# Mutations in a minibinder against the ribonuclease P protein component

Target, the ribonuclease P protein component from Candidatus Wolfebacteria: MLAKKFRLPIYKWQQEKKTTIARRSSFFIVKFRTNNLEFSRFGIIISAKVSKKAVARNKIKRTIFNFIRLKKLHLNSSRDILIIVLPLANQLTKKEIQEQLKQQLTVEI

Starting binder: MSPETEEKVEIAGGLVVQAVEDARRDGDSVMDRARRILAVVQDALKNDPHRREILRELIVELGGQLEPEVARRVLREVAKMI

Predicted starting complex, target first:
Amino acid sequence: MLAKKFRLPIYKWQQEKKTTIARRSSFFIVKFRTNNLEFSRFGIIISAKVSKKAVARNKIKRTIFNFIRLKKLHLNSSRDILIIVLPLANQLTKKEIQEQLKQQLTVEI
Amino acid sequence: MSPETEEKVEIAGGLVVQAVEDARRDGDSVMDRARRILAVVQDALKNDPHRREILRELIVELGGQLEPEVARRVLREVAKMI
Repeated sequence: MLAKKFRLPIYKWQQEKKTTIARRSSFFIVKFRTNNLEFSRFGIIISAKVSKKAVARNKIKRTIFNFIRLKKLHLNSSRDILIIVLPLANQLTKKEIQEQLKQQLTVEI
Repeated sequence: MSPETEEKVEIAGGLVVQAVEDARRDGDSVMDRARRILAVVQDALKNDPHRREILRELIVELGGQLEPEVARRVLREVAKMI
């Protein structure tokens, strides 16, 4: 599980007015902001429509946070990143979730 | 409804559902956690020209996703924001 220092405090995200870059797909919306840290922080919002079962939604959240940790995605940039999991993501396997997010987390300027 | 407006509904709905689930897991007041999130949502939307549309769609989404007793109380709070 990704350590707490690398988790984005999502309630503060909604209150801040910063320039935000977004990458969208049918499964995820990924939003980026700069930060003043030497690492990235990640927050995850699961659409309620993904599943009515909290266990299933939390499993997706854990899958994503573990992927970030194992691939060290929090250590290779200095951005605050919000991942919104859309309803269609419930059709994806664990591997497909990881592959799609890998593509969307790569931001070219 | 625009993709940007739908996104705001998805974010707000997800935050409320997560707050309710977190409150239950932690043994905290569900309504205190939900009200805190709704206050953040209201502030974020206060200057949005689609604010009322977003809040109405939030009511529809949450009504289908929360347990009836919780939904009734939470939706009353959302309706007050319109």

All structures and binding effects described here are computed predictions, not measurements.

## Trial 1: p.Gly14Phe and p.Gln65Trp

Aromatic residues replace binder Gly14, which grazes target Ile45 and Ile46 from helix 1, and Gln65, which rests on target Ala48 from helix 3. The variant underperforms in silico, so the starting binder remains the template. No reliable binding geometry emerges. One or both rings may be too bulky, but there are no contacts to confirm this.

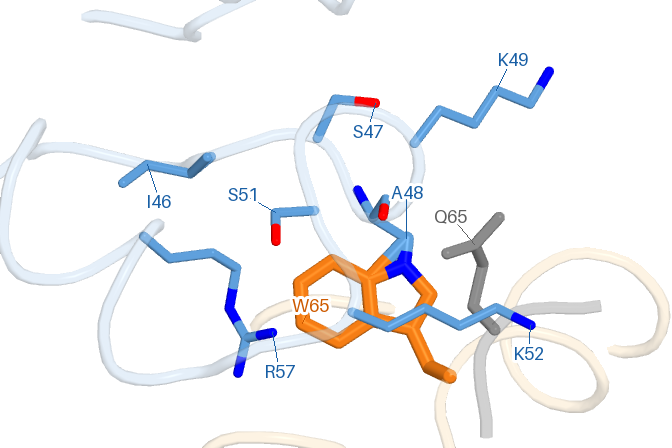
p.Gln65Trp near target Ile46, Ala48 and Arg57, with the old side chain gray, the new one orange and target residues blue. In every panel, a dashed line is a polar contact in that particular model; the text counts only contacts that most of the models share.

## Trial 2: p.Ile11Met and p.Val40His

Binder Ile11, which touches target Ile84, becomes methionine, and Val40 in helix 2, which meets target Gln14 and Gln15, becomes histidine. Predicted affinity holds about level, and the template stays. Met11 also reaches target Gln14 and Ile45, while His40 hydrogen-bonds to target Gln15. Binder Gln18 trades its bond to the target Ile46 backbone for one to Lys61, so gains and losses may cancel.

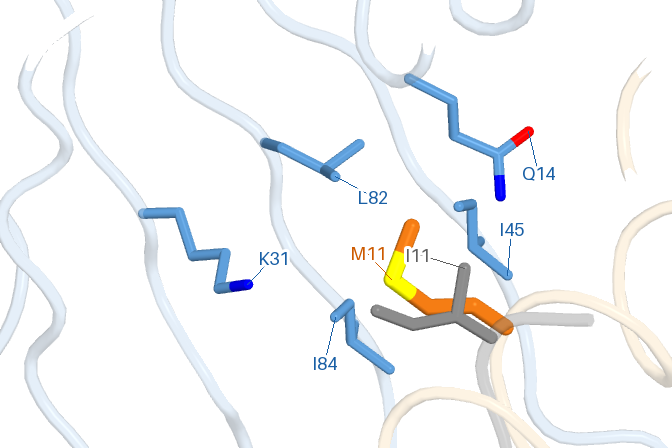
p.Ile11Met among target Gln14, Ile45, Leu82 and Ile84.

## Trial 3: p.Glu10Leu and p.Arg25Glu

Leucine replaces binder Glu10, which hydrogen-bonds to target Ser47 and forms a salt bridge with target Lys49. Farther along helix 1, glutamate replaces Arg25, which has no lasting partner. Predicted affinity rises sharply, and this variant becomes the template.

Leu10 lies against target Ser47 and Ile84, and Glu25 pairs with target Arg7. The binder shifts, bringing its Leu15 onto target Tyr11 and moving the Gln18 hydrogen bond from the target backbone at Ile46 to that at Leu8. Covering nonpolar surface and complementing a positive charge could each help, and this trial cannot separate them.

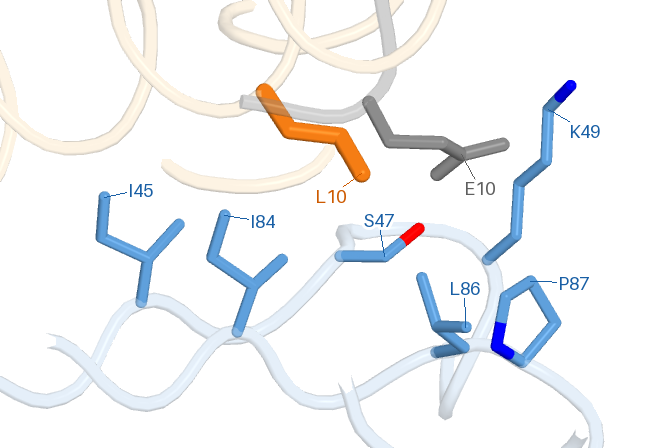
p.Glu10Leu beside target Ser47, Lys49 and Ile84.

## Trial 4: p.Glu25Tyr and p.Glu61Asp

Binder Glu25, the partner of target Arg7, becomes tyrosine. Glu61 in helix 3, which rests on target Ser47 and Ala48 and hydrogen-bonds to the latter's backbone, becomes aspartate. The calculation strongly disfavors the pair, and neither is kept. Tyr25 finds no stable partner, and Asp61 only brushes target Ala48 and Lys49. Aspartate is probably too short for the backbone bond, although the lost salt bridge may also count.

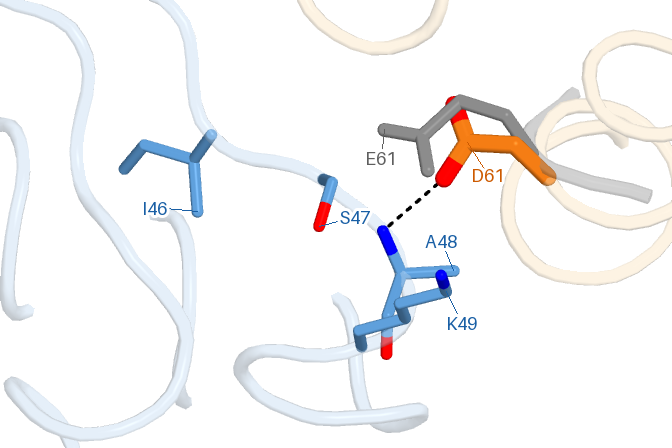
p.Glu61Asp beside target Ser47, Ala48 and Lys49.

## Trial 5: p.Leu10Pro and p.Ile11Val

Proline replaces binder Leu10, which covers target Ser47 and Ile84, and valine replaces Ile11, which touches target Ile45 and Ile84. Predicted affinity falls steeply, leaving the template in place. The binder can no longer be positioned with confidence. Proline lacks the amide hydrogen needed for helical bonding and may distort helix 1, while valine offers less nonpolar surface.

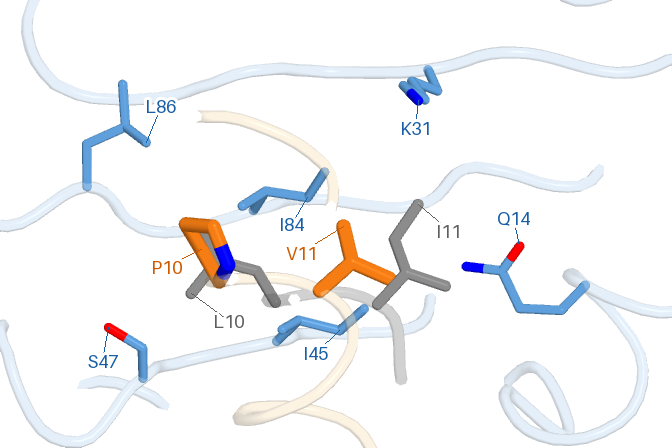
p.Leu10Pro and p.Ile11Val near target Ile45, Ser47 and Ile84.

## Trial 6: p.Gln18Tyr and p.Gln65Lys

Binder Gln18, hydrogen-bonded to the target backbone at Leu8 and Ile10, becomes tyrosine. Binder Gln65, bonded to target Arg57 and the Ile46 backbone, becomes lysine. The combination underperforms in silico and is set aside. Tyr18 bonds to the target Ile44 backbone instead, and Lys65 keeps the bond to target Ile46 but loses Arg57. Either the rerouted bonding or a positive charge near that arginine could be responsible.

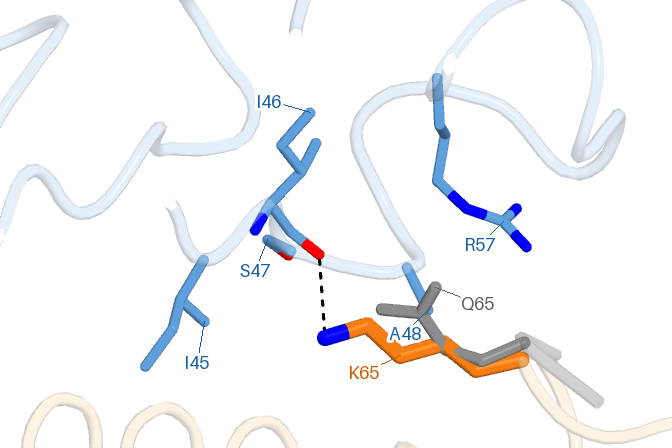
p.Gln65Lys near target Ile46, Ser47, Ala48 and Arg57.

## Trial 7: p.Gly64Glu

Binder Gly64, whose backbone hydrogen-bonds to target Arg57, becomes glutamate. The calculation shows no clear preference, so the template keeps glycine. The backbone bond survives and Glu64 touches target Ala48, while binder Glu61 loses its packing against target Ser47. The added side chain seems to bring no net benefit.

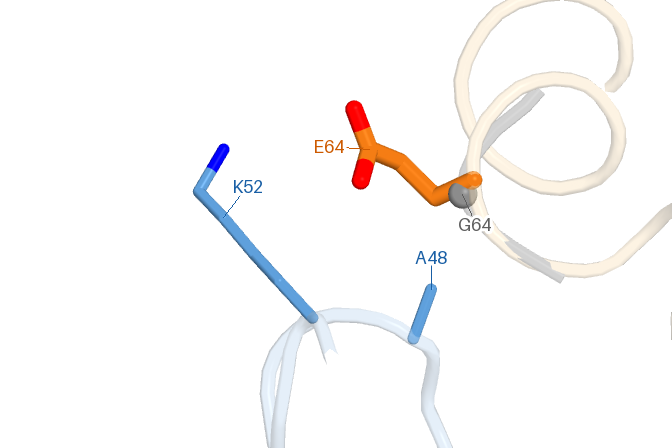
p.Gly64Glu near target Ala48 and Lys52.

## Trial 8: p.Glu61Lys

This mutation reverses the charge of binder Glu61, which lies on target Ser47 and Ala48 and bonds to the backbone there. The variant underperforms by a wide margin in silico and is dropped. Lys61 sits against target Lys49, and the binder shifts, losing contacts at its Leu10, Leu15 and Gln18. Charge repulsion and the missing backbone bond probably unsettle the wider interface.

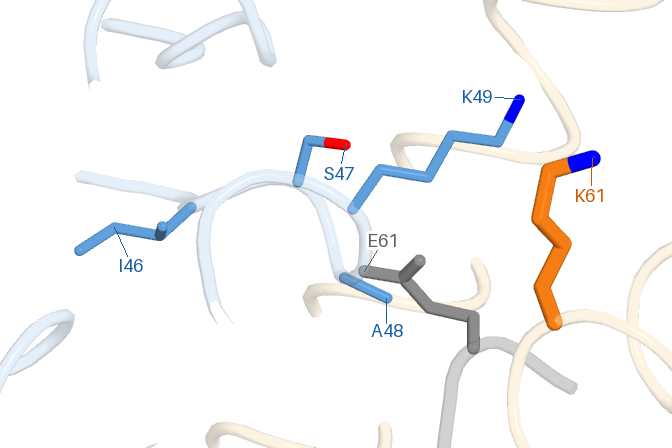
p.Glu61Lys beside target Ser47, Ala48 and Lys49.

## Trial 9: p.Leu15Phe

Phenylalanine replaces binder Leu15, which nestles against Ile10, Tyr11 and Gln14 on a target helix. Predicted affinity falls sharply, and leucine stays. Phe15 retains target Ile10 and Gln14 but loses Tyr11, and binder Glu61 no longer rests on target Ser47. The broad, rigid ring probably fits this surface poorly, even though it is hydrophobic.

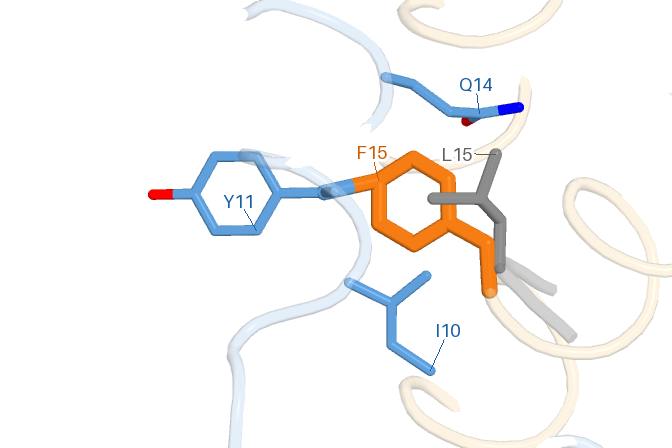
p.Leu15Phe against target Ile10, Tyr11 and Gln14.

## Trial 10: p.Ile37Ala

Binder Ile37, which leans on target Tyr11 from helix 2, is shortened to alanine. The variant outperforms the template in silico and takes its place. Ala37 has no persistent target contact, but binder Val40 now meets target Tyr11 and Gln14, and binder Gln65 adds a backbone hydrogen bond to target Arg57. Removing bulk may let neighboring surfaces settle together, outweighing the contact given up.

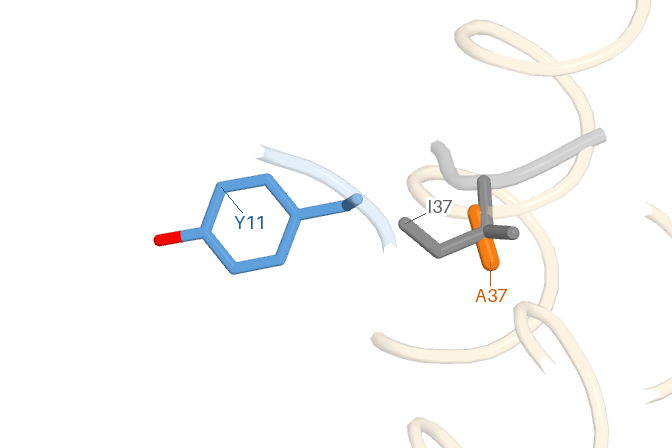
p.Ile37Ala near target Tyr11.

## Trial 11: p.Leu15His and p.Gln65Tyr

Histidine replaces binder Leu15, seated on target Ile10, Tyr11 and Gln14, and tyrosine replaces Gln65, which engages target Ile46, Ala48 and Arg57. The pair is disfavored by the calculation and is not kept. His15 adds a hydrogen bond to target Gln14, but Tyr65 does not bond to target Arg57, and binder Val40 leaves target Tyr11. Burying polar histidine may be costly, though neither mutation is isolated.

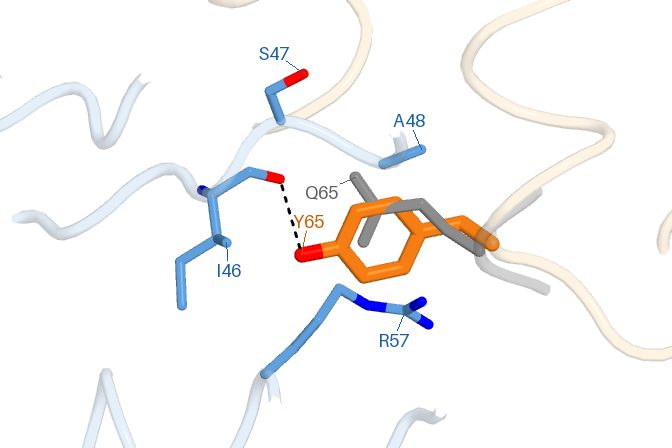
p.Gln65Tyr near target Ile46, Ala48 and Arg57.

## Trial 12: p.Gln65Ser

Binder Gln65, which touches target Ala48 and hydrogen-bonds to target Arg57 and the Ile46 backbone, becomes serine. Predicted affinity is essentially unchanged, and glutamine remains. Ser65 keeps only its backbone bond to target Arg57. The glutamine side chain apparently adds little, perhaps because its hydrogen bonds merely replace bonds to water.

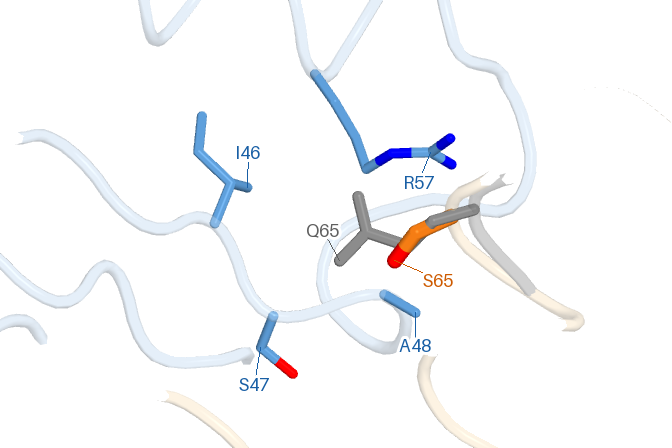
p.Gln65Ser beside target Ile46, Ala48 and Arg57.

## Trial 13: p.Leu10Phe and p.Gly64Arg

Binder Leu10, lying on target Ser47 and Ile84, becomes phenylalanine, and Gly64, now only skimming target Ala48 and Arg57, becomes arginine. The variant roughly matches the template in silico and is not adopted. Phe10 extends to target Lys49 and Leu86, and Arg64 touches target Ala48, but binder Val40 loses target Tyr11. Position 10 appears to have room for a ring, with the extra contacts possibly offset elsewhere.

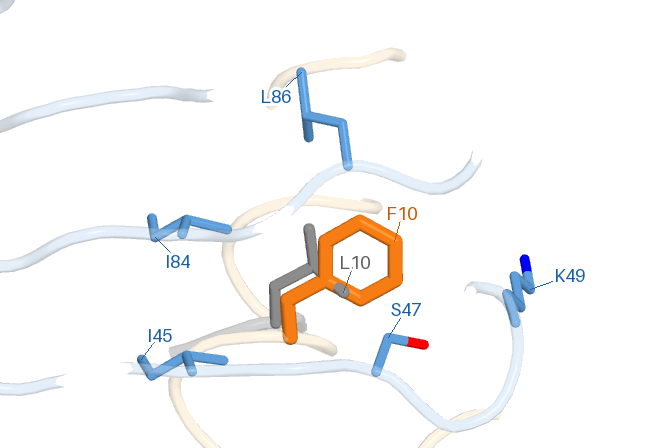
p.Leu10Phe among target Ser47, Lys49, Ile84 and Leu86.

## Trial 14: p.Leu75Val

Valine replaces binder Leu75, a helix 4 residue without sustained target contact. The calculation is indifferent, and the template stands. Val75 is also away from the interface, which probably explains why this conservative mutation is tolerated.

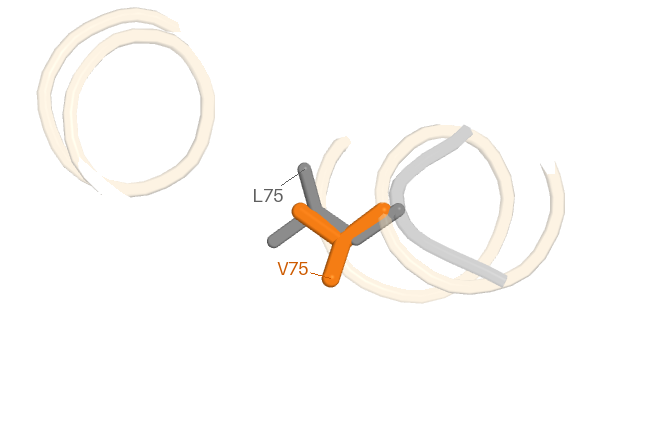
p.Leu75Val, with no target residue near enough to be drawn.

## Trial 15: p.Gln18Trp

Binder Gln18, which touches target Ile10 and bonds to the target backbone at Leu8 and Ile10, becomes tryptophan. Predicted affinity falls, so glutamine is retained. Trp18 spreads over target Pro9, Ile10 and Tyr11 without those bonds. The broader packing, even with a new salt bridge from binder Asp22 to target Lys4, seems unable to replace a well-placed amide.

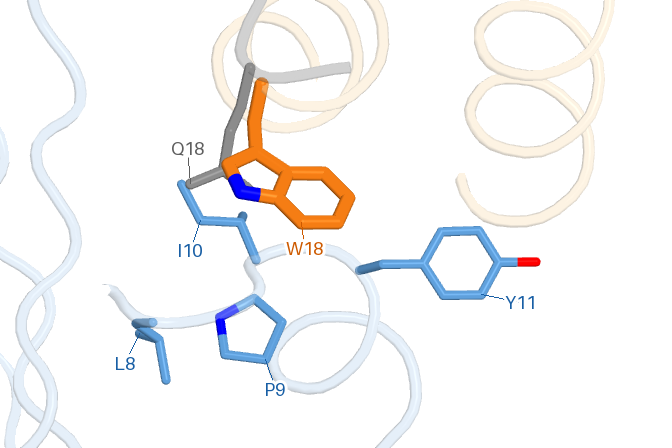
p.Gln18Trp beside target Leu8, Pro9, Ile10 and Tyr11.

## Trial 16: p.Leu15Met and p.Gln18Leu

Methionine replaces binder Leu15, which meets target Ile10, Tyr11 and Gln14, and leucine replaces Gln18, which bonds to the target backbone at Leu8 and Ile10. The calculation disfavors this variant, and the template is unchanged. Met15 keeps the same partners, whereas Leu18 touches target Ile10 without hydrogen bonding. Loss of the amide is a plausible cause, consistent with trial 15, but methionine may contribute.

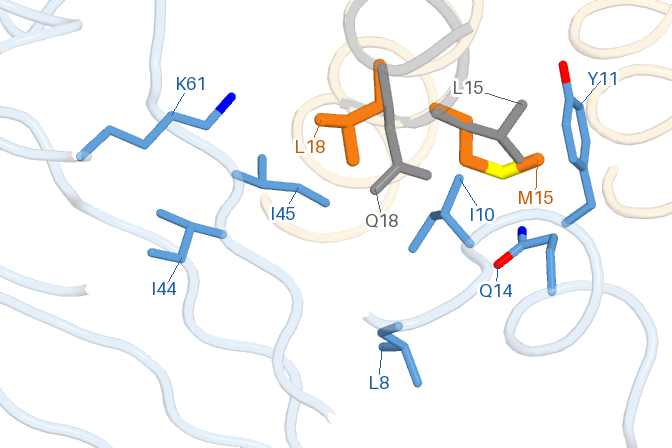
p.Leu15Met and p.Gln18Leu near target Leu8, Ile10, Tyr11 and Gln14.

## Trial 17: p.Leu15Gly

This mutation removes the side chain of binder Leu15 from its seat on target Ile10, Tyr11 and Gln14. The variant underperforms in silico and is discarded. Gly15 hardly reaches the target. Binder Ile11 gains target Trp13 and Gln14, but binder Val40 and Ala44 lose their hold on that glutamine. Lost packing and glycine's weak helix propensity are both likely costs.

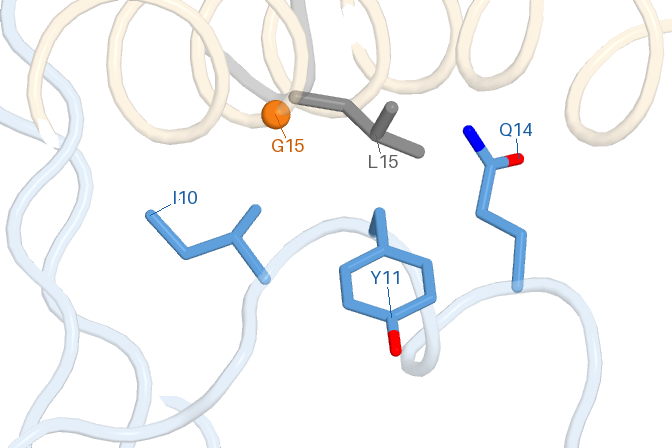
p.Leu15Gly facing target Ile10, Tyr11 and Gln14.

## Trial 18: p.Glu25Arg

Binder Glu25, paired with target Arg7, reverts to arginine. Predicted affinity scarcely moves, and glutamate stays. Arg25 sits near the like charges of target Lys4 and Arg7, so the contacts alone do not explain the tolerance. Solvent may screen these charges. The result suggests that p.Glu10Leu supplies most of the gain in trial 3, although the template now also carries Ala37.

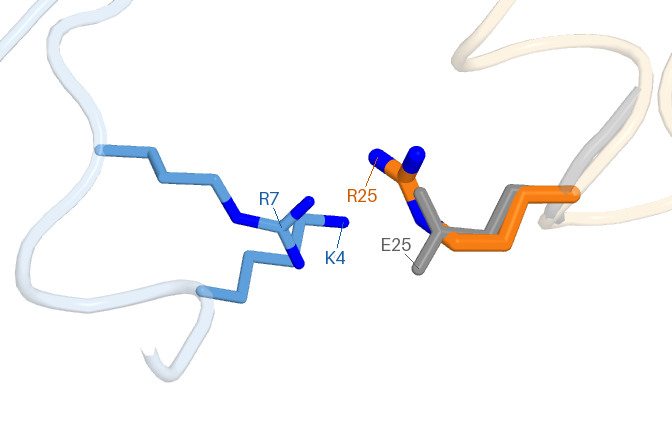
p.Glu25Arg near target Lys4 and Arg7.

## Trial 19: p.Glu7Asp and p.Glu25Arg

Binder Glu7, which forms salt bridges with target Arg24 and Lys31, becomes aspartate, while Glu25, the partner of target Arg7, again becomes arginine. The calculation rates the pair about level with the template, which is retained. Asp7 preserves the salt bridges, Arg25 again faces positive charges, and binder Ile11 loses target Ile84. The target's long basic side chains can probably adjust to a shorter acid.

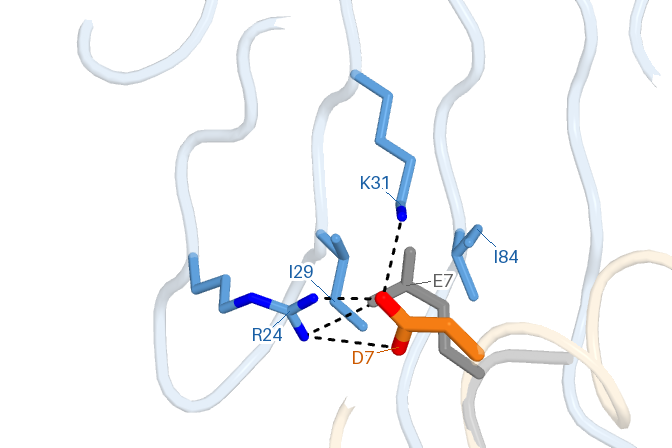
p.Glu7Asp near target Arg24, Ile29 and Lys31.

## What the predictions favor

The best design is the template from trial 10, carrying p.Glu10Leu, p.Arg25Glu and p.Ile37Ala. It far outperforms the starting binder in silico, and its interface is predicted with confidence.

Final binder: MSPETEEKVLIAGGLVVQAVEDAREDGDSVMDRARRALAVVQDALKNDPHRREILRELIVELGGQLEPEVARRVLREVAKMI

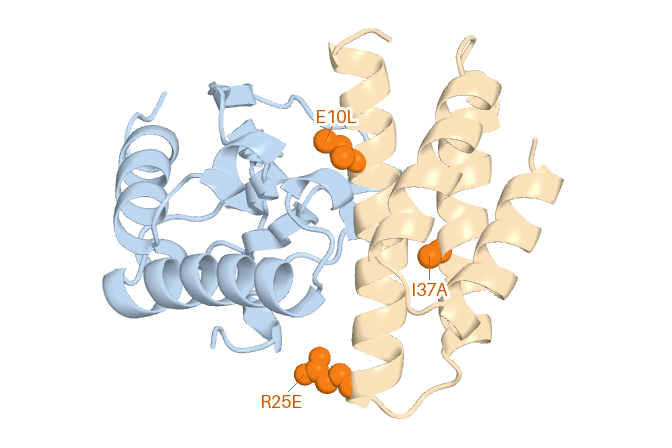
The final complex, with the target pale blue, the binder pale orange and side chains that differ from the start as orange spheres.

Binder helix 1 carries much of the modelled interface. The predictions favor nonpolar residues at positions 10 and 11, over target Ile45, Ser47 and Ile84. They prefer leucine at 15, against the target helix, and glutamine at 18, where an amide can bond to the target backbone. In helix 2, a small residue at 37 is favored, apparently letting Val40 meet the target. In helix 3, glutamate at 61 appears to have the reach and charge suited to the target backbone at Ala48.

The calculation is more permissive at binder positions 25 and 64, and accepts aspartate at 7 and serine at 65, so a salt bridge or hydrogen bond does not always matter. It argues against phenylalanine or glycine at 15, tryptophan at 18 and lysine at 61. Proline at 10, a bulky ring at 14 and aspartate at 61 also look risky, though that evidence comes only from paired mutations.